The target was a MurR/RpiR family transcriptional regulator from Mesorhizobium.

Target sequence: MANVELLAARPVSQRPMPARNGRPTPPPTLVAALASGPKLVAKHPALGDFLRSRWADAAFMTATGMAEATGLPTTTLIRLLAALGYPNFRSFRDTVRAQLRST

Starting nanobody, numbered sequentially along the chain: DVQLVESGGGLVQPGGSLRLSCAASGFTLSNFSNGWFRQAPGKEREFIGAISLEDGEIFYAVSVKGRFTISRDNSKNTLYLQMNSLRPEDTAVYYCAAIEDVRRRGGVQYYWGQGTLVTVSS

Co-folded model of the target and the binder:
């Protein structure tokens, strides 16, 4: 659930918004999964785009949040992650967090 | 209005300790994920550690694990970074962030402080 306080409030200062976490290297298992399932990713372009360029965001998201970000029902997202080799969302997020920690 | 203000940076000798603070105003920190990041001169911003809102887990970059500790005092709406056993390579500007899962708006949004300088030098 989004926090209404931040959505309603505007920053007083216009601080620069730098790139998220610099330019982190994706998890090796994610690279392998995308390489081995190009047809699956092609059927779901928003998921593919998220996994290629925004995977690190998942460290701070729920399954519902990632489903909404990729335009999928949550159950569909979970099934697609399983097809890519991540049995559940927690497994995917733990992999993302482990990679974020190694940077 | 929404602000994050880091403080507590300074000059410290190798092996020393510092405690950084990040005071939030205009919003409640515990309603968001919170993180610490740093940027050394000429380098990209580097993840240090975070508290995840979704599961309450605290996780750290390997380079600081065992030396740095994140905590939050909800009554003061303040995030802390305790830095022990400091090394010259810890020299950087340290930033705190509130991290919002924006759902239908396509991922997460970072809200950054202005940073506080930590210099580790003999």

All structures and changes in binding were computed predictions, and none was checked by experiment.

The first mutant introduced E54R in CDR2 and G106E in CDR3, and binding was predicted to weaken. In the starting design, binder E54 formed a salt bridge with target R93, and the backbone of binder G106 hydrogen-bonded to target R54. An arginine facing R93 would probably be repelled, but the mutant could not be placed reliably, so neither substitution could be singled out. The starting design remained the incumbent, the best so far.

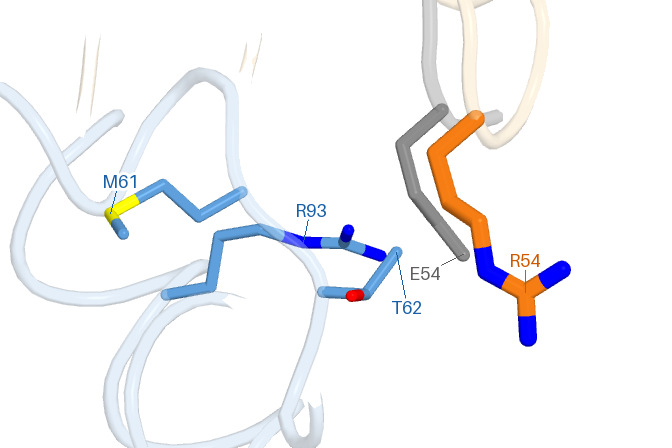
E54R near target M61, T62 and R93, with the old side chain gray, the new one orange and target residues blue. Dashes in these pictures mark polar contacts in a single prediction; some don't hold up in repeat predictions, and the text doesn't count them.

The E54W, V108D mutant was predicted to bind far worse, and its position on the target was uncertain. Tryptophan could not keep the salt bridge to target R93. In CDR3, V108 had rested against target D57 and M61, where an aspartate would plausibly meet a like charge and give up nonpolar contact.

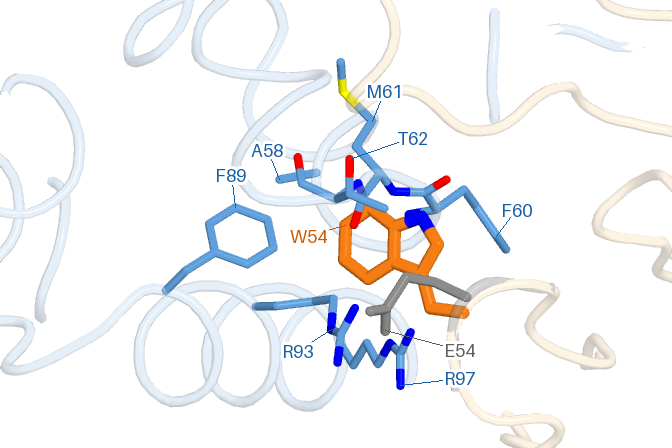
E54W overlaid on the incumbent's pose, near target F60, T62, R93 and R97.

F27Y and S33T were tried together in CDR1; modelled binding dropped sharply. Binder F27 had touched target L6, and S33 had touched target F60. An added hydroxyl or a branched side chain may have fitted poorly against these hydrophobic residues, but no dependable structure emerged to show it.

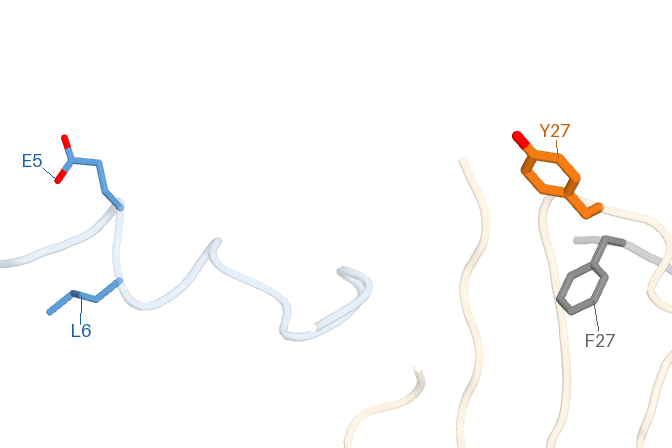
F27Y beside target E5 and L6.

It seemed that E54Q with Y111V left predicted affinity lower. Glutamine kept the length of E54 without the charge that paired with target R93, while valine removed a CDR3 ring that had lain against target L6. Either loss could have mattered, and the new contacts were unresolved.

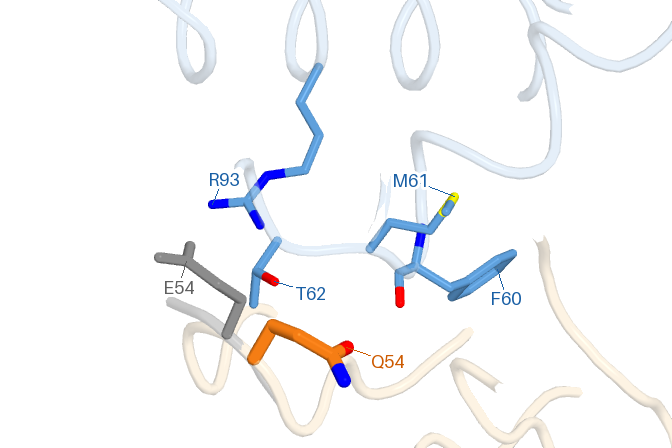
E54Q beside target F60, M61, T62 and R93.

With E54D, the binder was predicted to hold the target about as firmly. The shorter acid still touched target T62 and paired with R93, suggesting that charge mattered more than reach here. Binder R103 and Y110 lost their contacts with target G65 and R20, respectively, and the substitution was not kept.

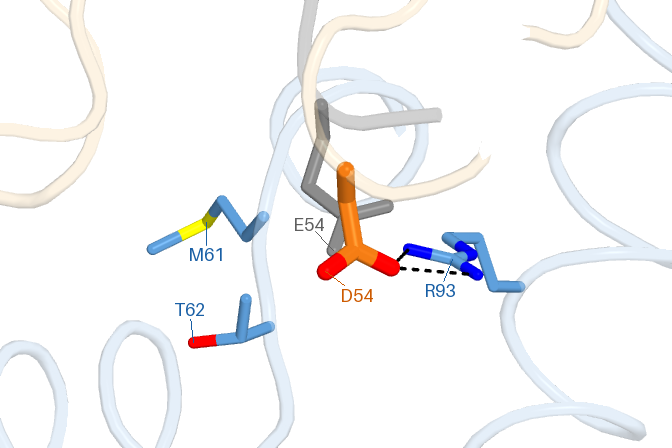
E54D beside target M61, T62 and R93.

When F59A was introduced into CDR2, predicted binding weakened greatly. The binder's F59 ring had lain against target F60, R97 and R101, and with only a methyl group in its place the model found no convincing arrangement. As a lone substitution, this pointed to the ring as an anchor.

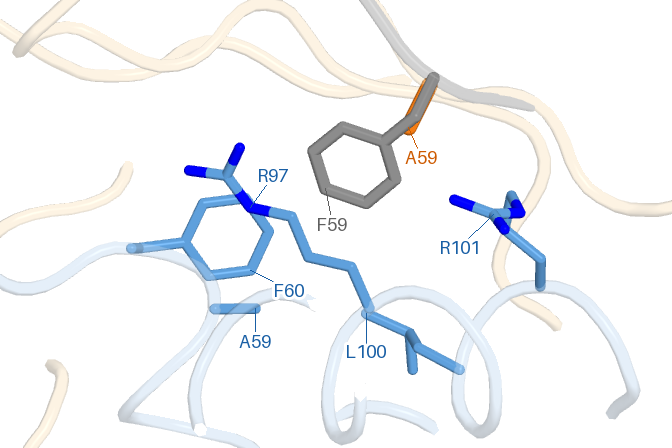
F59A overlaid on the incumbent's pose, among target F60, R97, L100 and R101.

The S33Y, Y110Q mutant bound far worse in the prediction and had no settled placement. Tyrosine may have been too large for the space S33 occupied beside target F60. In CDR3, glutamine also removed the aromatic face that Y110 had presented to target R20.

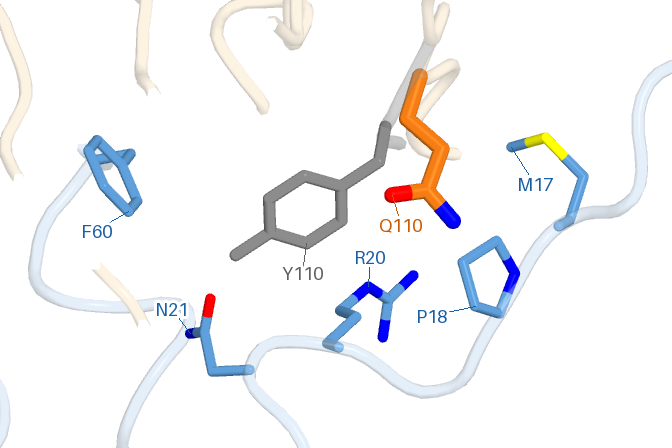
Y110Q overlaid on the incumbent's pose, near target M17, P18, R20 and N21.

F27Y, S52D and R103L were tried next; binding fell steeply, per the model. Binder F27 had contacted target L6, S52 in CDR2 had hydrogen-bonded to target R97, and R103 in CDR3 had lain along target G65 and E68. An acid near R97 looked reasonable by charge, and a leucine near E68 less so, but without a reliable complex the cause stayed open.

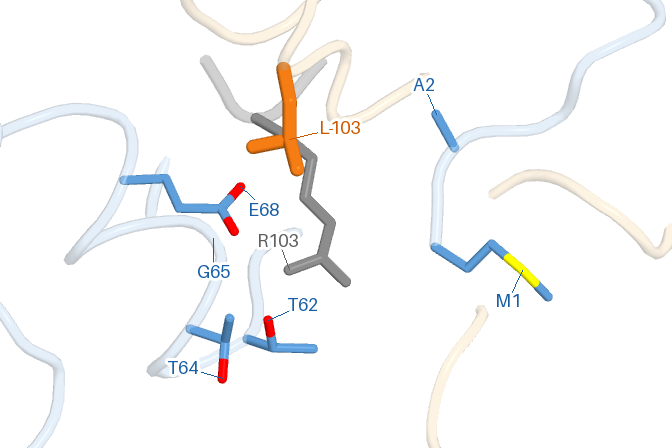
R103L overlaid on the incumbent's pose, near target T62, G65 and E68.

R105L in CDR3 appeared to leave predicted affinity higher. The arginine had only grazed target L7. With leucine the binder shifted, the backbones of its L105 and V108 hydrogen-bonded to target R54, and its E54 reached target M61, although Y110 left target R20. Since the new hydrogen bonds used the backbone, the benefit may have come from reseating a less positively charged loop. This mutant became the incumbent.

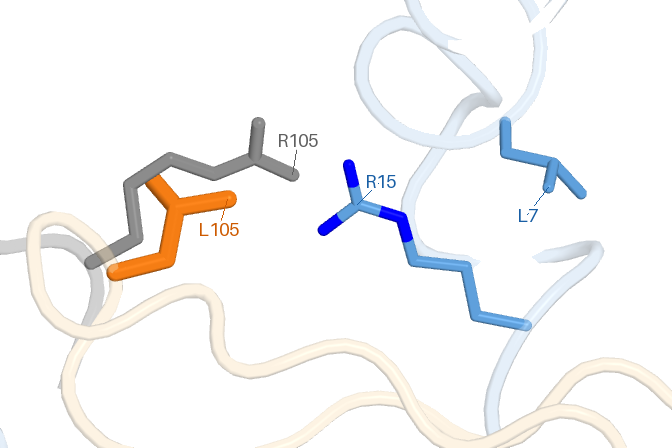
R105L with target L7 and R15.

With S33Y, I99L, L105F and Q109F, the binder was predicted to hold the target far less firmly. Binder S33 and I99 had both touched target F60, the L105 backbone had bonded to target R54, and Q109 had no steady partner. Crowding around F60 was plausible, since both mutants containing S33Y fared badly, but four substitutions and an uncertain structure allowed no firm attribution.

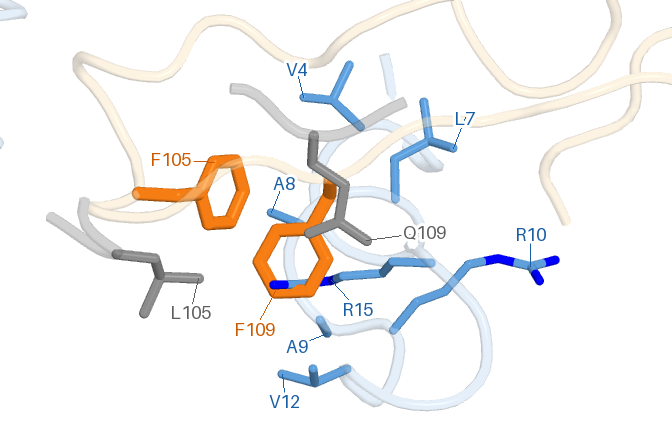
Q109F and L105F overlaid on the incumbent's pose, near target L7, R10, V12 and R15.

When E54D and D101E were introduced, predicted binding improved. In CDR3, D101 had touched only target M61, whereas the longer E101 also reached target T62, hydrogen-bonding to its side chain and backbone. Binder D54 gave up target M61 but restored the R93 salt bridge, which the incumbent lacked. The binder shifted, and its V108 lost backbone bonds to target R54 and D57. E54D alone had been neutral on an earlier background, so glutamate's reach was a plausible but unproven explanation. Both were carried forward.

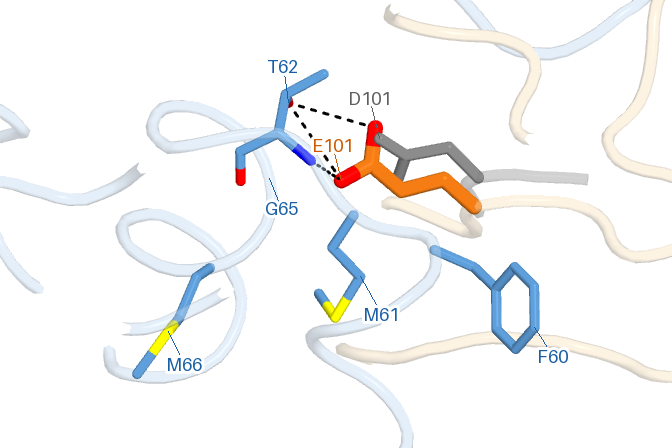
D101E among target F60, M61, T62, G65 and M66.

The F32Y, S33N, R103G mutant was predicted to bind about as well as the incumbent. Binder residue 32 moved from target L6 to N3, and N33 added a hydrogen bond to the backbone of target F60. Position 103 exchanged a salt bridge with target E68 for a backbone bond with A69. Gains and losses may have cancelled, and the incumbent stayed.

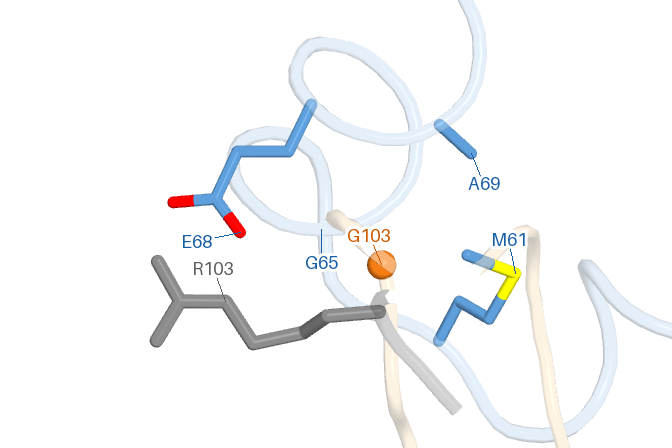
R103G beside target M61, G65, E68 and A69.

I99V and L105I were tried in CDR3; computed binding dropped. Binder V99 still touched target F60, and the I105 backbone bonded to target R54, which L105 by then only brushed. These contacts did not explain the loss, though the smaller valine may have covered F60 less fully.

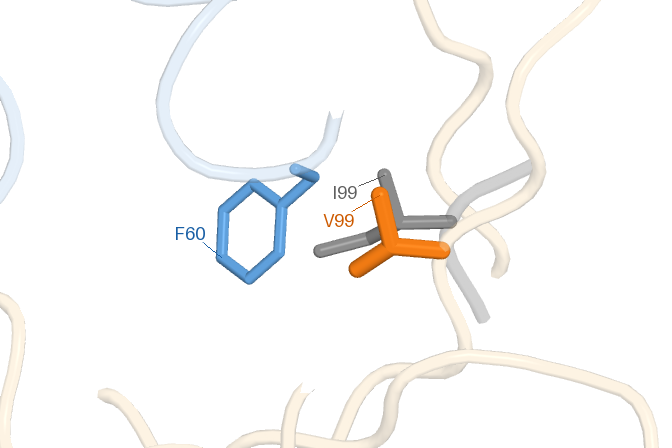
I99V beside target F60.

It seemed that A50L, E101H, G106F and G107F left predicted affinity much lower. Binder A50 had sat against target F60, E101 had bonded to target T62, and both glycines had lain near target R54. No trustworthy complex was obtained. Bulk at three small positions could have obstructed the fit, and histidine may have lost glutamate's hydrogen bonds.

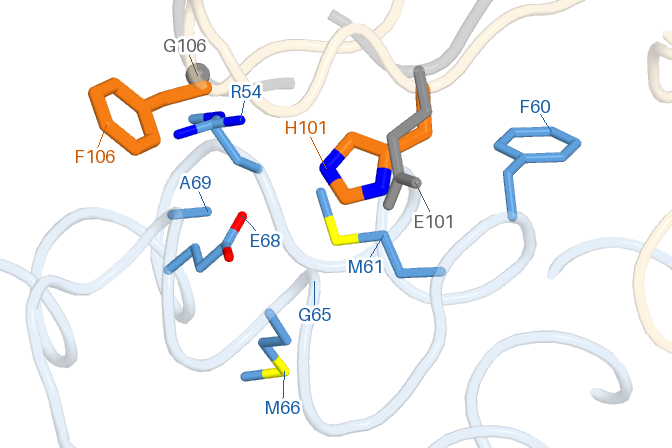
E101H and G106F near target R54, M61, G65 and A69.

With S33N and S52T, the modelled binder held the target about as firmly. Its N33 again bonded to the backbone of target F60, while T52 traded serine's hydrogen bond to target R97 for packing against F60 and R97. Added contacts with target L7 and L100 brought no evident net benefit, and the pair was set aside.

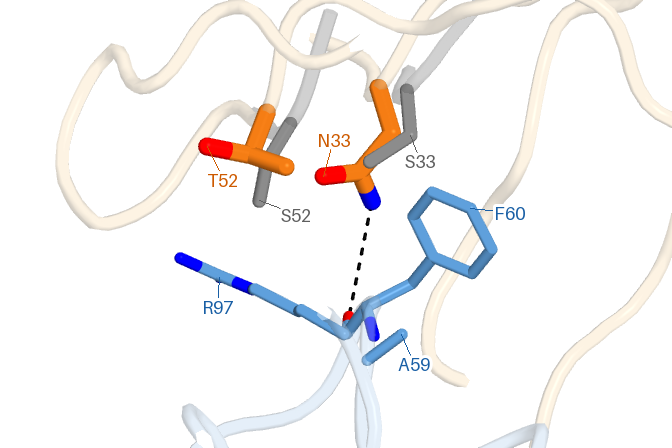
S52T and S33N beside target A59, F60 and R97.

When S52T, E57D and R103G were introduced, binding was predicted to improve. In CDR2, E57 had paired with target R97 but also lain near the like-charged target D94; the shorter aspartate kept the bridge without that close approach. Binder T52 met target F60 and R97, and G103 bonded to the backbone of target A69 at the cost of the E68 bridge. Binder F59 gained target L100 and E101 gained target G65, while S33 slipped from F60. Reduced repulsion may have helped, but E57D was never tested alone. All three entered the incumbent.

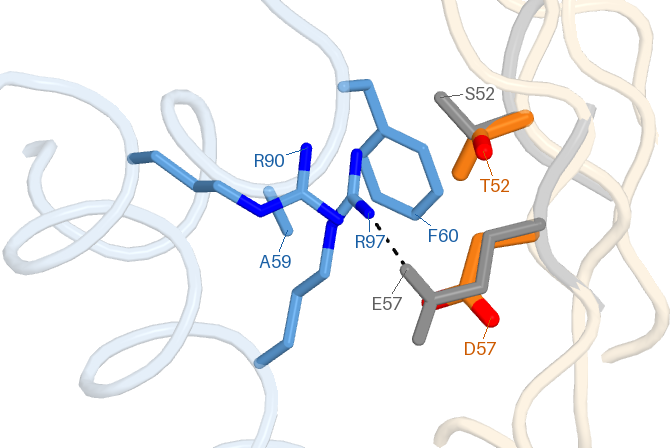
S52T and E57D near target A59, F60, R90 and R97.

The N31T mutant was expected to bind about as well. Neither side chain at this CDR1 position made lasting contact with the target, which probably explained the indifference. It was not retained.

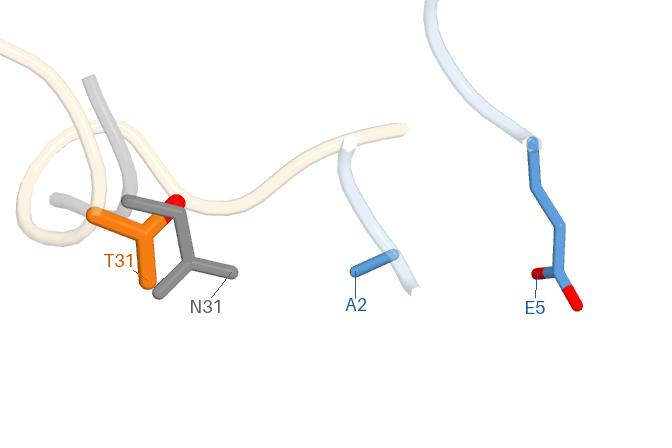
N31T with target A2 and E5.

F59I was tried alone; binding dropped steeply, according to the model. Isoleucine still touched target R97 and R101 but no longer reached F60 or L100. Binder D57 lost its bridge to target R97 and binder D54 lost target T62, and a new bond from binder Y110 to target D57 did not compensate. Together with F59A, this suggested that the site needed a broad ring and that hydrophobicity alone was insufficient.

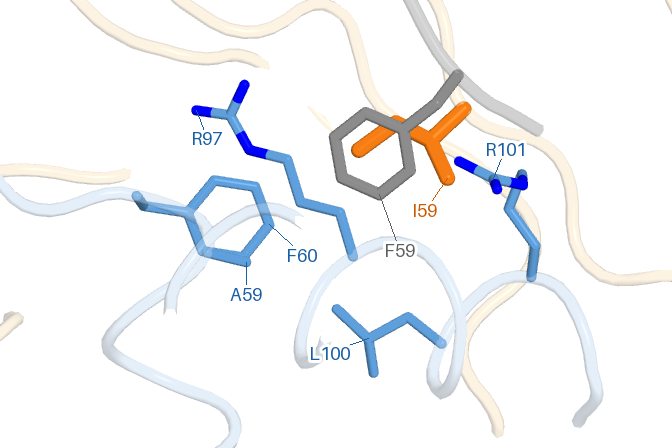
F59I among target F60, R97, L100 and R101.

F27E, F32Y, S33N and Q109F together appeared to leave predicted affinity higher. The binder shifted, and its residues 27 and 32 left target L6 without finding steady partners. Its N33 packed against target F60 and bonded to that residue's backbone, while F109 gave a previously idle position a contact with target P11. Framework contacts with target A9 and N21 were lost. The new contacts may have outweighed the old, though no substitution was isolated and S33N had appeared in two neutral mutants. All four were kept.

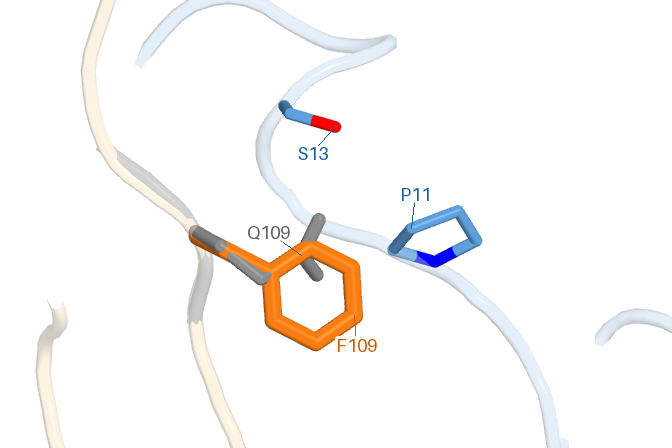
Q109F near target P11 and S13, with the previous binder overlaid on the new pose.

That mutant was the best overall and was predicted to bind far better than the starting design. It carried F27E, F32Y, S33N, S52T, E54D, E57D, D101E, R103G, R105L and Q109F.

Final sequence: DVQLVESGGGLVQPGGSLRLSCAASGETLSNYNNGWFRQAPGKEREFIGAITLDDGDIFYAVSVKGRFTISRDNSKNTLYLQMNSLRPEDTAVYYCAAIEEVGRLGGVFYYWGQGTLVTVSS

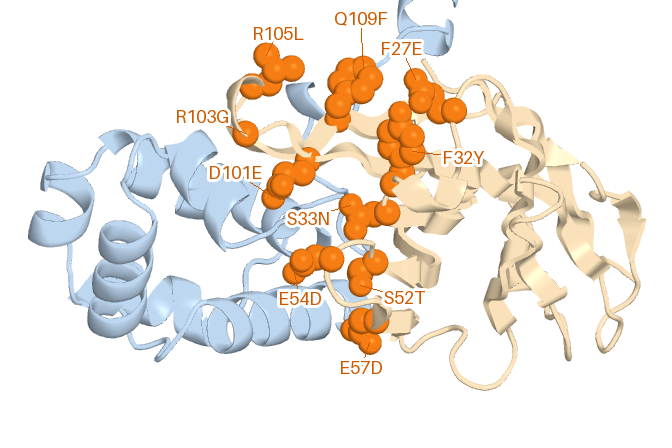
The final complex, with the target pale blue, the binder pale orange and side chains that differ from the start as orange spheres.

The predictions favored a binder that fitted closely around target F60. That meant phenylalanine at binder position 59, also spanning target R97, L100 and R101, with isoleucine at 99 and compact side chains at 33, 50 and 52. Beside this cluster, they favored short acids at binder 54, 55 and 57 to pair with target R93 and R97. In CDR3, the preferred design had a glutamate at 101 long enough to bond to target T62, leucine rather than arginine at 105, glycine at 106 against target R54, valine at 108 against target D57 and M61, and a ring at 109 against target P11.

The clearest thing to avoid was losing the ring at binder 59. Removing the acid at 54, adding bulk at 33, 50, 106 or 107, and placing an acid at 108 also accompanied weaker predicted binding, although only in combination with other substitutions. The CDR1 contacts with target L6 and the salt bridge to target E68 appeared dispensable when other contacts took their place.